A nanobody against a head decoration protein

We start with a nanobody that sits against the strands and loops of its target, a head decoration protein from Enterobacterales, using all three CDR loops and part of its framework.

The target sequence: MSEEVLTYFQPLGDSDPVYTARGAADLSAATPALTPLMLNETGKLVAWDGTKAGTAVGLLALSVADSATQVTYFKSGSWRLEDIQWPHGVSDEHLKRNAFVGTALSVV

The starting binder: EVQLVESGGGLVQPGRSLTLSCAASGFSVSSNVMGWYRQAPGKQRELVAAIYVDDIDYADSVKGRFTISRDNAKNSIYLQMNSLRPEDTALYYCAALVLETRKEYWGQGTQVTVSS

This is the structural model for those sequences.
């Protein structure tokens, strides 16, 4: 990556660019922005259930108040552990930090 | 300081058009996630349209009738609402997820009323 004119830190910090995608979703409850997402068995985006590392695929970009069949989500970037809206009851830090292993998203 | 200010709401007849504006300050609309939400009386707030860079998304209920757009020079986003229906009556909010702060911000809303 060549150096950019944006900021001193950005070109030299080697942060992954933030990239979004749109995807089919099956959200049926209020879901805040920056909630981890996973694919259900029919290939639609749902809130990550927090049961297995490496199964989250993105972060919800804008909140959903009650339901959504399509969402915009982040596919990349470095995101601080404390900024992500983890599922209630998931306290295991290594599970969270490894939630997105295999994707362009990093938990830092 | 992040601020979002909506304008352009009003009373219109069914089948007419209206354009909402949202002026942003404290961050750039060109590099952050922007959206329009609406909340009808007695209903939960719903996302109507979103824009990030070149990615645009719409709720199914407004596809083909509403268009979100952005003017980077004015640091603003817009919602062009065509073929308005009474069920589009709602308080419309501008929202942003600002990547630098990792937080979602909201305007105060502008009322759209579609009535005979």
């Amino acid at each position: 990556m060549s150096e950019e004119v944006l900021t001193y830190f950005q070109p030299l910090g080697d942060s992954d660019p933030v990239y979004t995608a749109r995807g089919a979703a099956d959200l049926s409850a209020a879901t805040p922005a920056l909630t981890p997402l996973m694919l259900n068995e029919t290939g639609k985006l749902v809130a990550w259930d927090g049961t297995k590392a490496g199964t989250a695929v993105g972060l919800l970009a804008l909140s959903v108040a009650d339901s959504a069949t399509q969402v915009t989500y982040f596919k990349s970037g470095s995101w601080r552990l404390e900024d992500i809206q983890w599922p209630h009851g998931v306290s295991d830090e290594h599970l969270k930090r490894n939630a997105f292993v295999g994707t362009a998203l990093s938990v830092v | 300081e992040v601020q979002l200010v909506e304008s352009g709401g009003g009373l219109v007849q069914p089948g007419r058009s209206l354009t909402l504006s949202c002026a942003a300050s404290g961050f750039s609309v060109s590099s952050n996630v922007m959206g329009w939400y609406r909340q009808a009386p007695g209903k939960q707030r719903e996302l109507v349209a979103a824009i990030y860079v070149d990615d645009i998304d719409y709720a199914d209920s407004v596809k083909g009738r509403f268009t979100i757009s952005r003017d980077n020079a004015k640091n603003s986003i817009y919602l062009q609402m065509n073929s308005l229906r009474p069920e589009d009556t709602a308080l419309y909010y501008c929202a942003a997820l600002v990547l630098e702060t990792r937080k979602e911000y909201w305007g105060q809303g502008t009322q759209v009323t579609v009535s005979s």

Every structure and binding outcome here is a computer prediction, with nothing measured. Numbering runs sequentially along each chain, without an antibody scheme.

The binder's V33, L47, L97 and L99 cover a hydrophobic patch formed by target A61, L62, F74 and W79. CDR2 lies along target T20 and R22, while binder Y37 and E104 hydrogen-bond to target S63. Each trial makes replacements in the best design so far and is compared with it.

We begin with D55Q in CDR2 and L99I in CDR3. D55 hydrogen-bonds to target T20, and L99 rests on target F74 and W79. The pair tends to leave predicted binding alone, so we keep the starting design. Q55 still touches target T20, without the bond, and I99 keeps only target W79. A new backbone bond from binder Y58 to target R22 may help offset the losses.

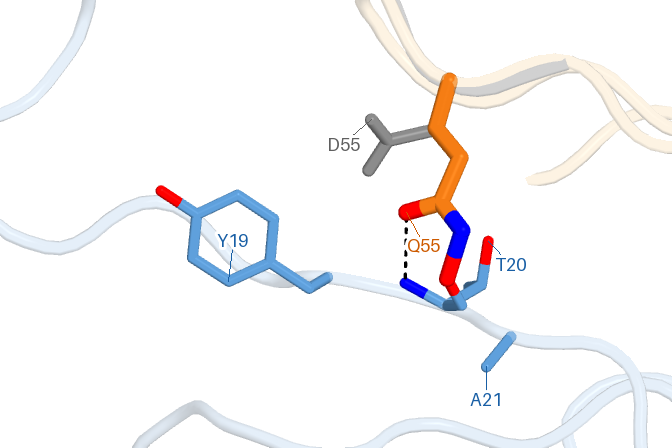
D55Q beside target Y19, T20 and A21, with the old side chain gray, the new one orange and target residues blue. These views use one predicted model apiece and draw its polar contacts as dashes; a bond that most other predictions lack is treated as absent in the text.

Now take D55E with L99I, changing the same contacts to target T20, F74 and W79. In the model, this appears to compromise binding. No reliable pose emerges. Only glutamate versus glutamine separates this from the previous variant, so a negative charge on the longer side chain may be the difficulty.

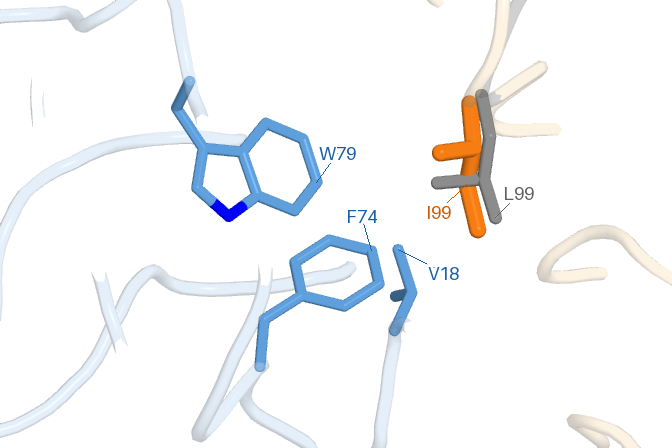
L99I, overlaid on the earlier pose, with target V18, F74 and W79.

D57A trims a CDR2 aspartate that touches target R22 and hydrogen-bonds to target Q70. The variant is predicted to bind worse. Its placement is uncertain, so we can only infer that those polar contacts help in this setting.

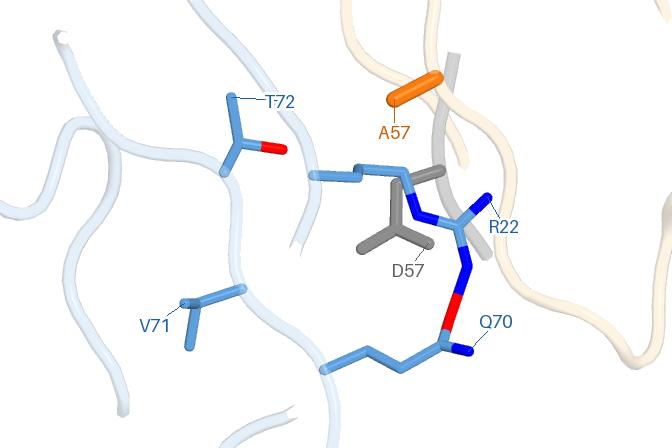
D57A with target R22, Q70, V71 and T72.

Consider Y52F and I56L, both in CDR2. Y52 touches target T20 and hydrogen-bonds to the backbone of target V18, while I56 grazes target R22. Together they tend to leave modelled binding unchanged, and neither is kept. F52 lies against target V18 and T20, and L56 makes no lasting contact, which suggests the tyrosine's hydroxyl is dispensable.

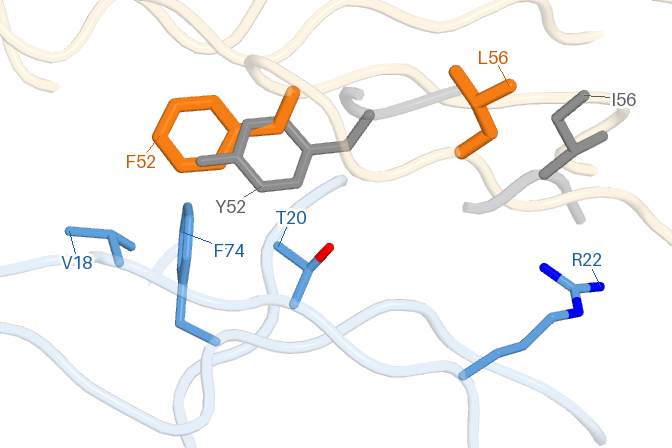
Y52F and I56L near target V18, T20, R22 and F74.

A50L enlarges a CDR2 alanine that only just reaches target L62 and T72. This appears to boost predicted binding, and we carry it forward. Leucine settles against both residues, and binder Y52 gains contact with target F74. The likely benefit is engaging a surface that alanine left largely unused.

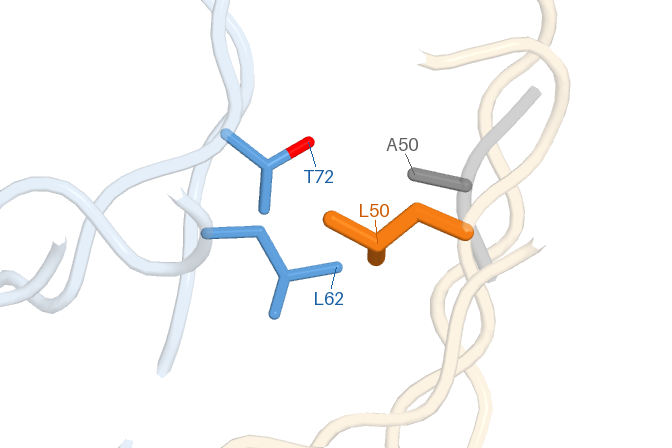
A50L beside target L62 and T72.

In CDR3, we try L97F and E104A. L97 touches target L34 and F74, while E104 touches target L62 and hydrogen-bonds to the side chain and backbone of target S63. This variant is expected to bind far worse, and it has no dependable pose. Crowding by the ring, loss of the hydrogen bonds, or both could be responsible.

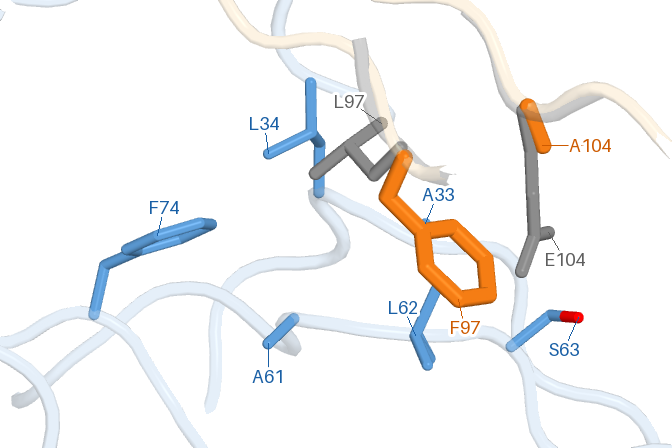
L97F and E104A, overlaid on the earlier pose, near target L34, L62, S63 and F74.

Consider S30I in CDR1 with L99V. S30 has no stable partner, whereas L99 spans target F74 and W79. The pair tends to worsen computed binding sharply. I30 finds no partner either, and V99 touches target F9 in place of those two rings. The shorter side chain at 99 is the likelier cause, though it is not tested alone.

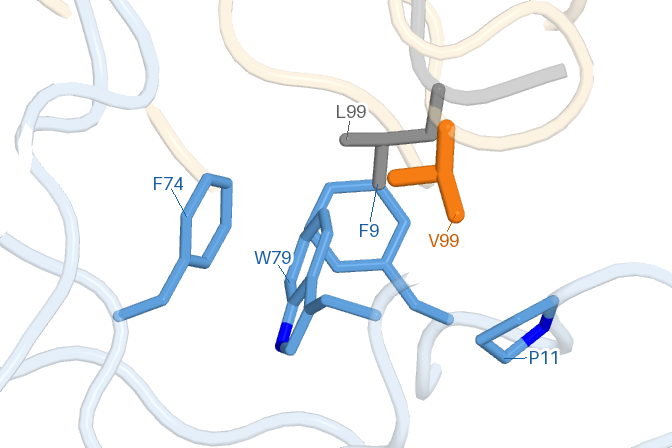
L99V among target F9, P11, F74 and W79.

L99F puts a ring in place of that same leucine on target F74 and W79. By the calculation, it appears to weaken binding. F99 keeps both partners and adds target V18, while binder R102 loses target L34. The contacts do not clearly explain the result, though the bulkier ring may disturb its loop.

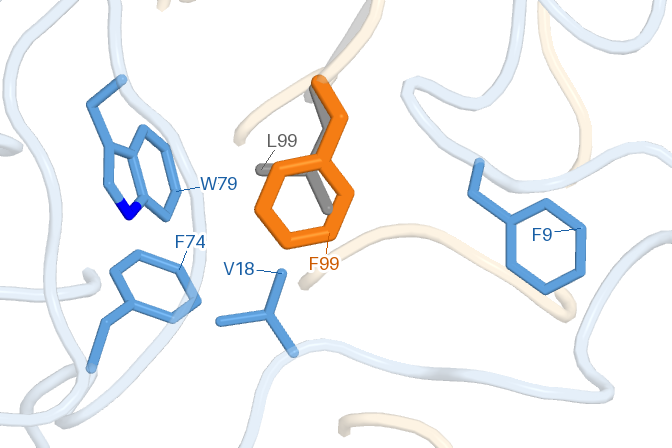
L99F among target F9, V18, F74 and W79.

In CDR1, S31T and V33A change a serine that brushes target F9 and a valine seated on target L62 and F74. The variant probably binds worse, according to the model. T31 has no steady contact, and A33 only skims the hydrophobic patch. A gap left by the valine is a plausible reason, although the replacements come together.

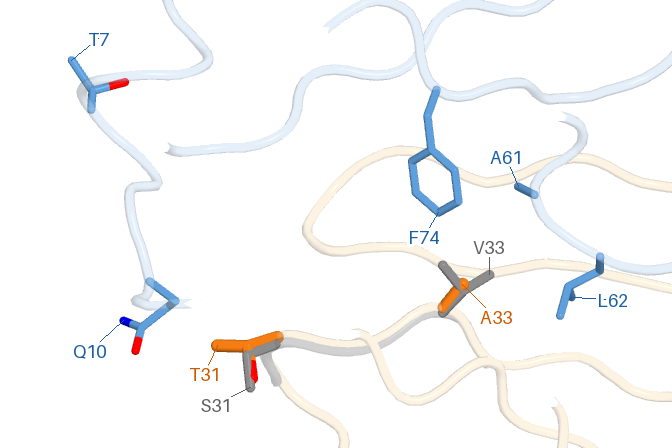
V33A and S31T with target T7, Q10, A61, L62 and F74.

Consider Y52F with R102M. Y52 now touches target T20 and F74. R102, in CDR3, touches target L34 and forms a salt bridge with target D83, but lies near the positive target R80. These replacements tend to improve predicted binding, and both are kept. F52 adds target V18, and M102 lies against target L34, W79 and D83. Methionine may relieve repulsion while suiting the nonpolar neighbors. Y52F was neutral in a different combination, which points toward M102 without proving it.

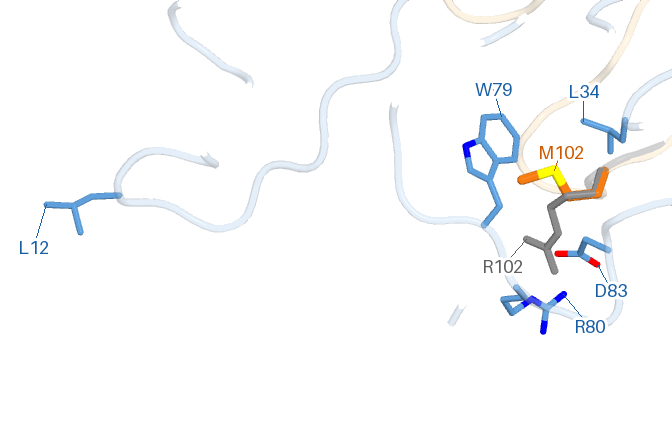
R102M near target L34, W79, R80 and D83.

Next come E100S and M102R, both in CDR3. E100 has no lasting contact, and M102 covers target L34, W79 and D83. In the model, the pair appears to compromise binding severely. S100 merely grazes target L12. R102 regains the salt bridge but again sits near target R80, suggesting that the bridge does not pay for the repulsion and lost packing.

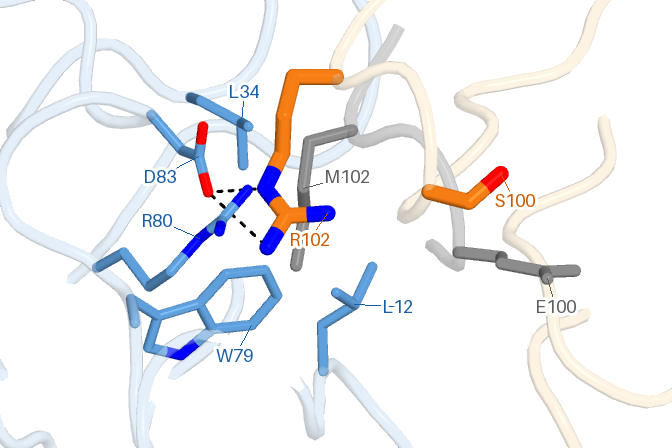
M102R and E100S with target L12, L34, W79, R80 and D83.

V33M lengthens the CDR1 side chain on target L62 and F74. This variant is predicted to bind far worse. Methionine touches the same two residues, so the contacts offer no explanation. Taken with the alanine variant, it hints at a space sized for valine.

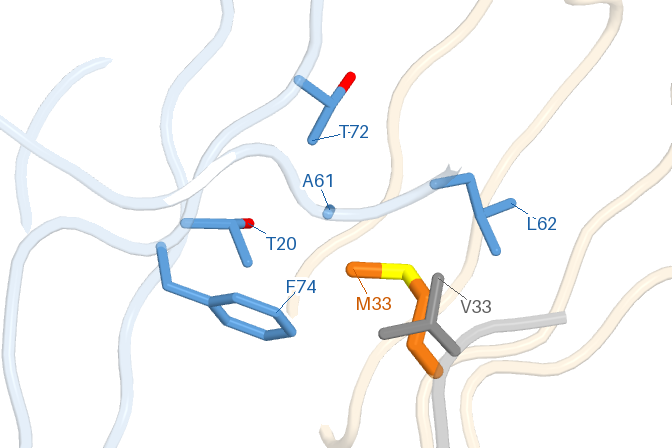
V33M near target A61, L62, T72 and F74.

Consider L50S and D57A in CDR2. L50 rests on target L62 and T72, while D57 now forms a salt bridge with target R22 and a hydrogen bond with target T72. The combination tends to improve computed binding and becomes the best design so far. S50 hydrogen-bonds to target T72, A57 touches target R22, and binder Q44 gains bonds to target S67. Recall that D57A alone fared worse in the starting design. Serine may make the aspartate dispensable by taking over its bond, though other positions have changed too.

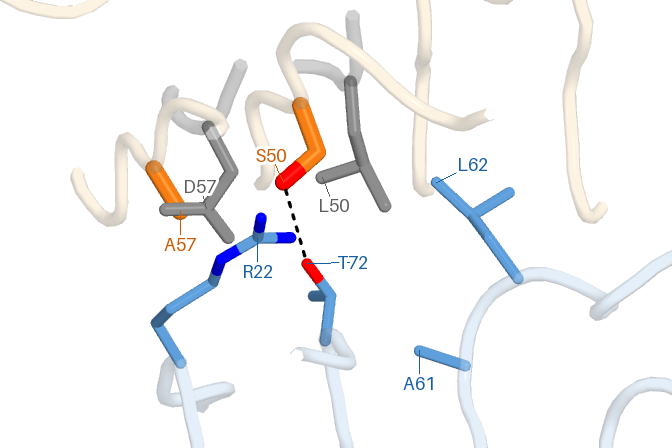
D57A and L50S with target R22, A61, L62 and T72.

Y58A removes the ring from a CDR2 residue whose backbone hydrogen-bonds to target R22. It appears neutral in the prediction and is not kept. A58 makes only faint contact with target R22, while binder D60 gains contact with target Q70. The ring itself probably contributes little to the interface.

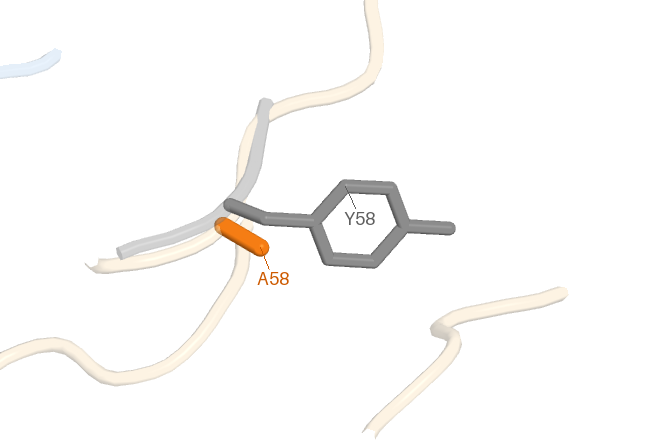
Y58A, with no target residue close enough to be drawn.

Now we pair D55S with M102R. D55 touches target T20 and bonds to its backbone, and M102 sits on target L34, W79 and D83. The variant is expected to bind much worse. S55 hardly reaches target T20, and R102 trades contact with target W79 for the salt bridge beside target R80. Either change could contribute, and the result fits the other arginine variants.

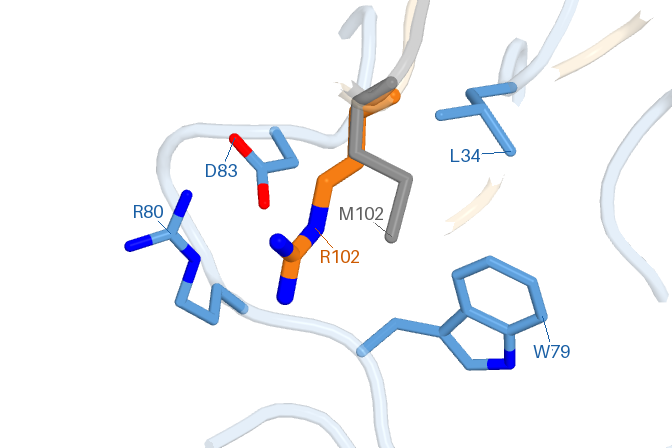
M102R beside target L34, W79, R80 and D83.

Consider F52Y and D55G. F52 lies against target V18, Y19, T20 and F74, and D55 holds the backbone of target T20. The pair tends to worsen modelled binding greatly. Y52 keeps only target V18 and T20, and G55 has no stable contact. Lost packing, the missing hydrogen bond and a more flexible loop may all play a part.

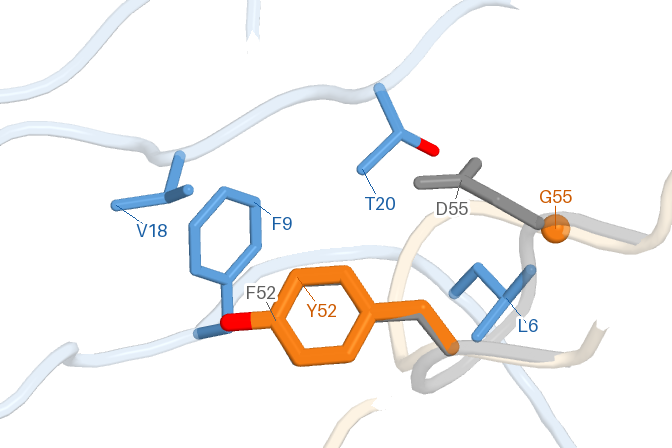
F52Y and D55G with target L6, F9, V18 and T20.

The best design overall carries A50S, Y52F, D57A and R102M. It is predicted to bind far better than the start, with a confidently modelled interface.

Its sequence: EVQLVESGGGLVQPGRSLTLSCAASGFSVSSNVMGWYRQAPGKQRELVASIFVDDIAYADSVKGRFTISRDNAKNSIYLQMNSLRPEDTALYYCAALVLETMKEYWGQGTQVTVSS

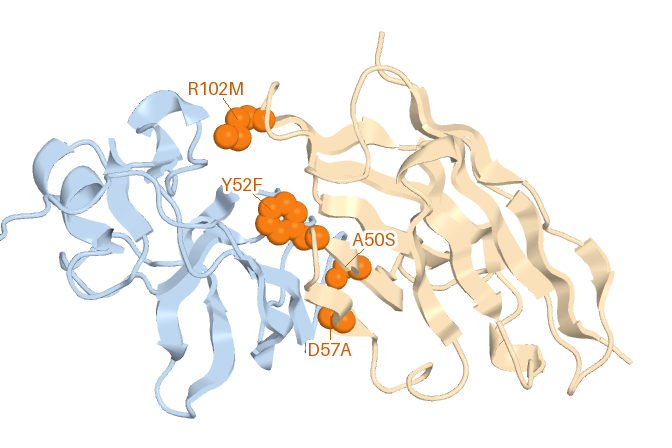
The final complex, target pale blue and binder pale orange, with side chains that differ from the start as orange spheres.

So what does this target want? The predictions favor closely fitted hydrophobic side chains on the binder: V33 and L47 on target L62, F52 and L97 around target F74, and L99 and M102 on target W79. Around these they favor hydrogen bonds, from binder D55 to target T20, binder Y37 and E104 to target S63, and binder Q44 to target S67. A small hydroxyl at binder position 50, reaching target T72, works alongside alanine at 57, while the ring at 58 seems optional.

On the binder, the predictions argue against methionine at 33, phenylalanine at 99, and alanine at 57 as a lone change to the start. With less certainty, because the replacements came in pairs, they also discourage arginine at 102, shrinking 33 or 99, putting glutamate, serine or glycine at 55, and enlarging 97 while stripping the hydrogen bonds from 104.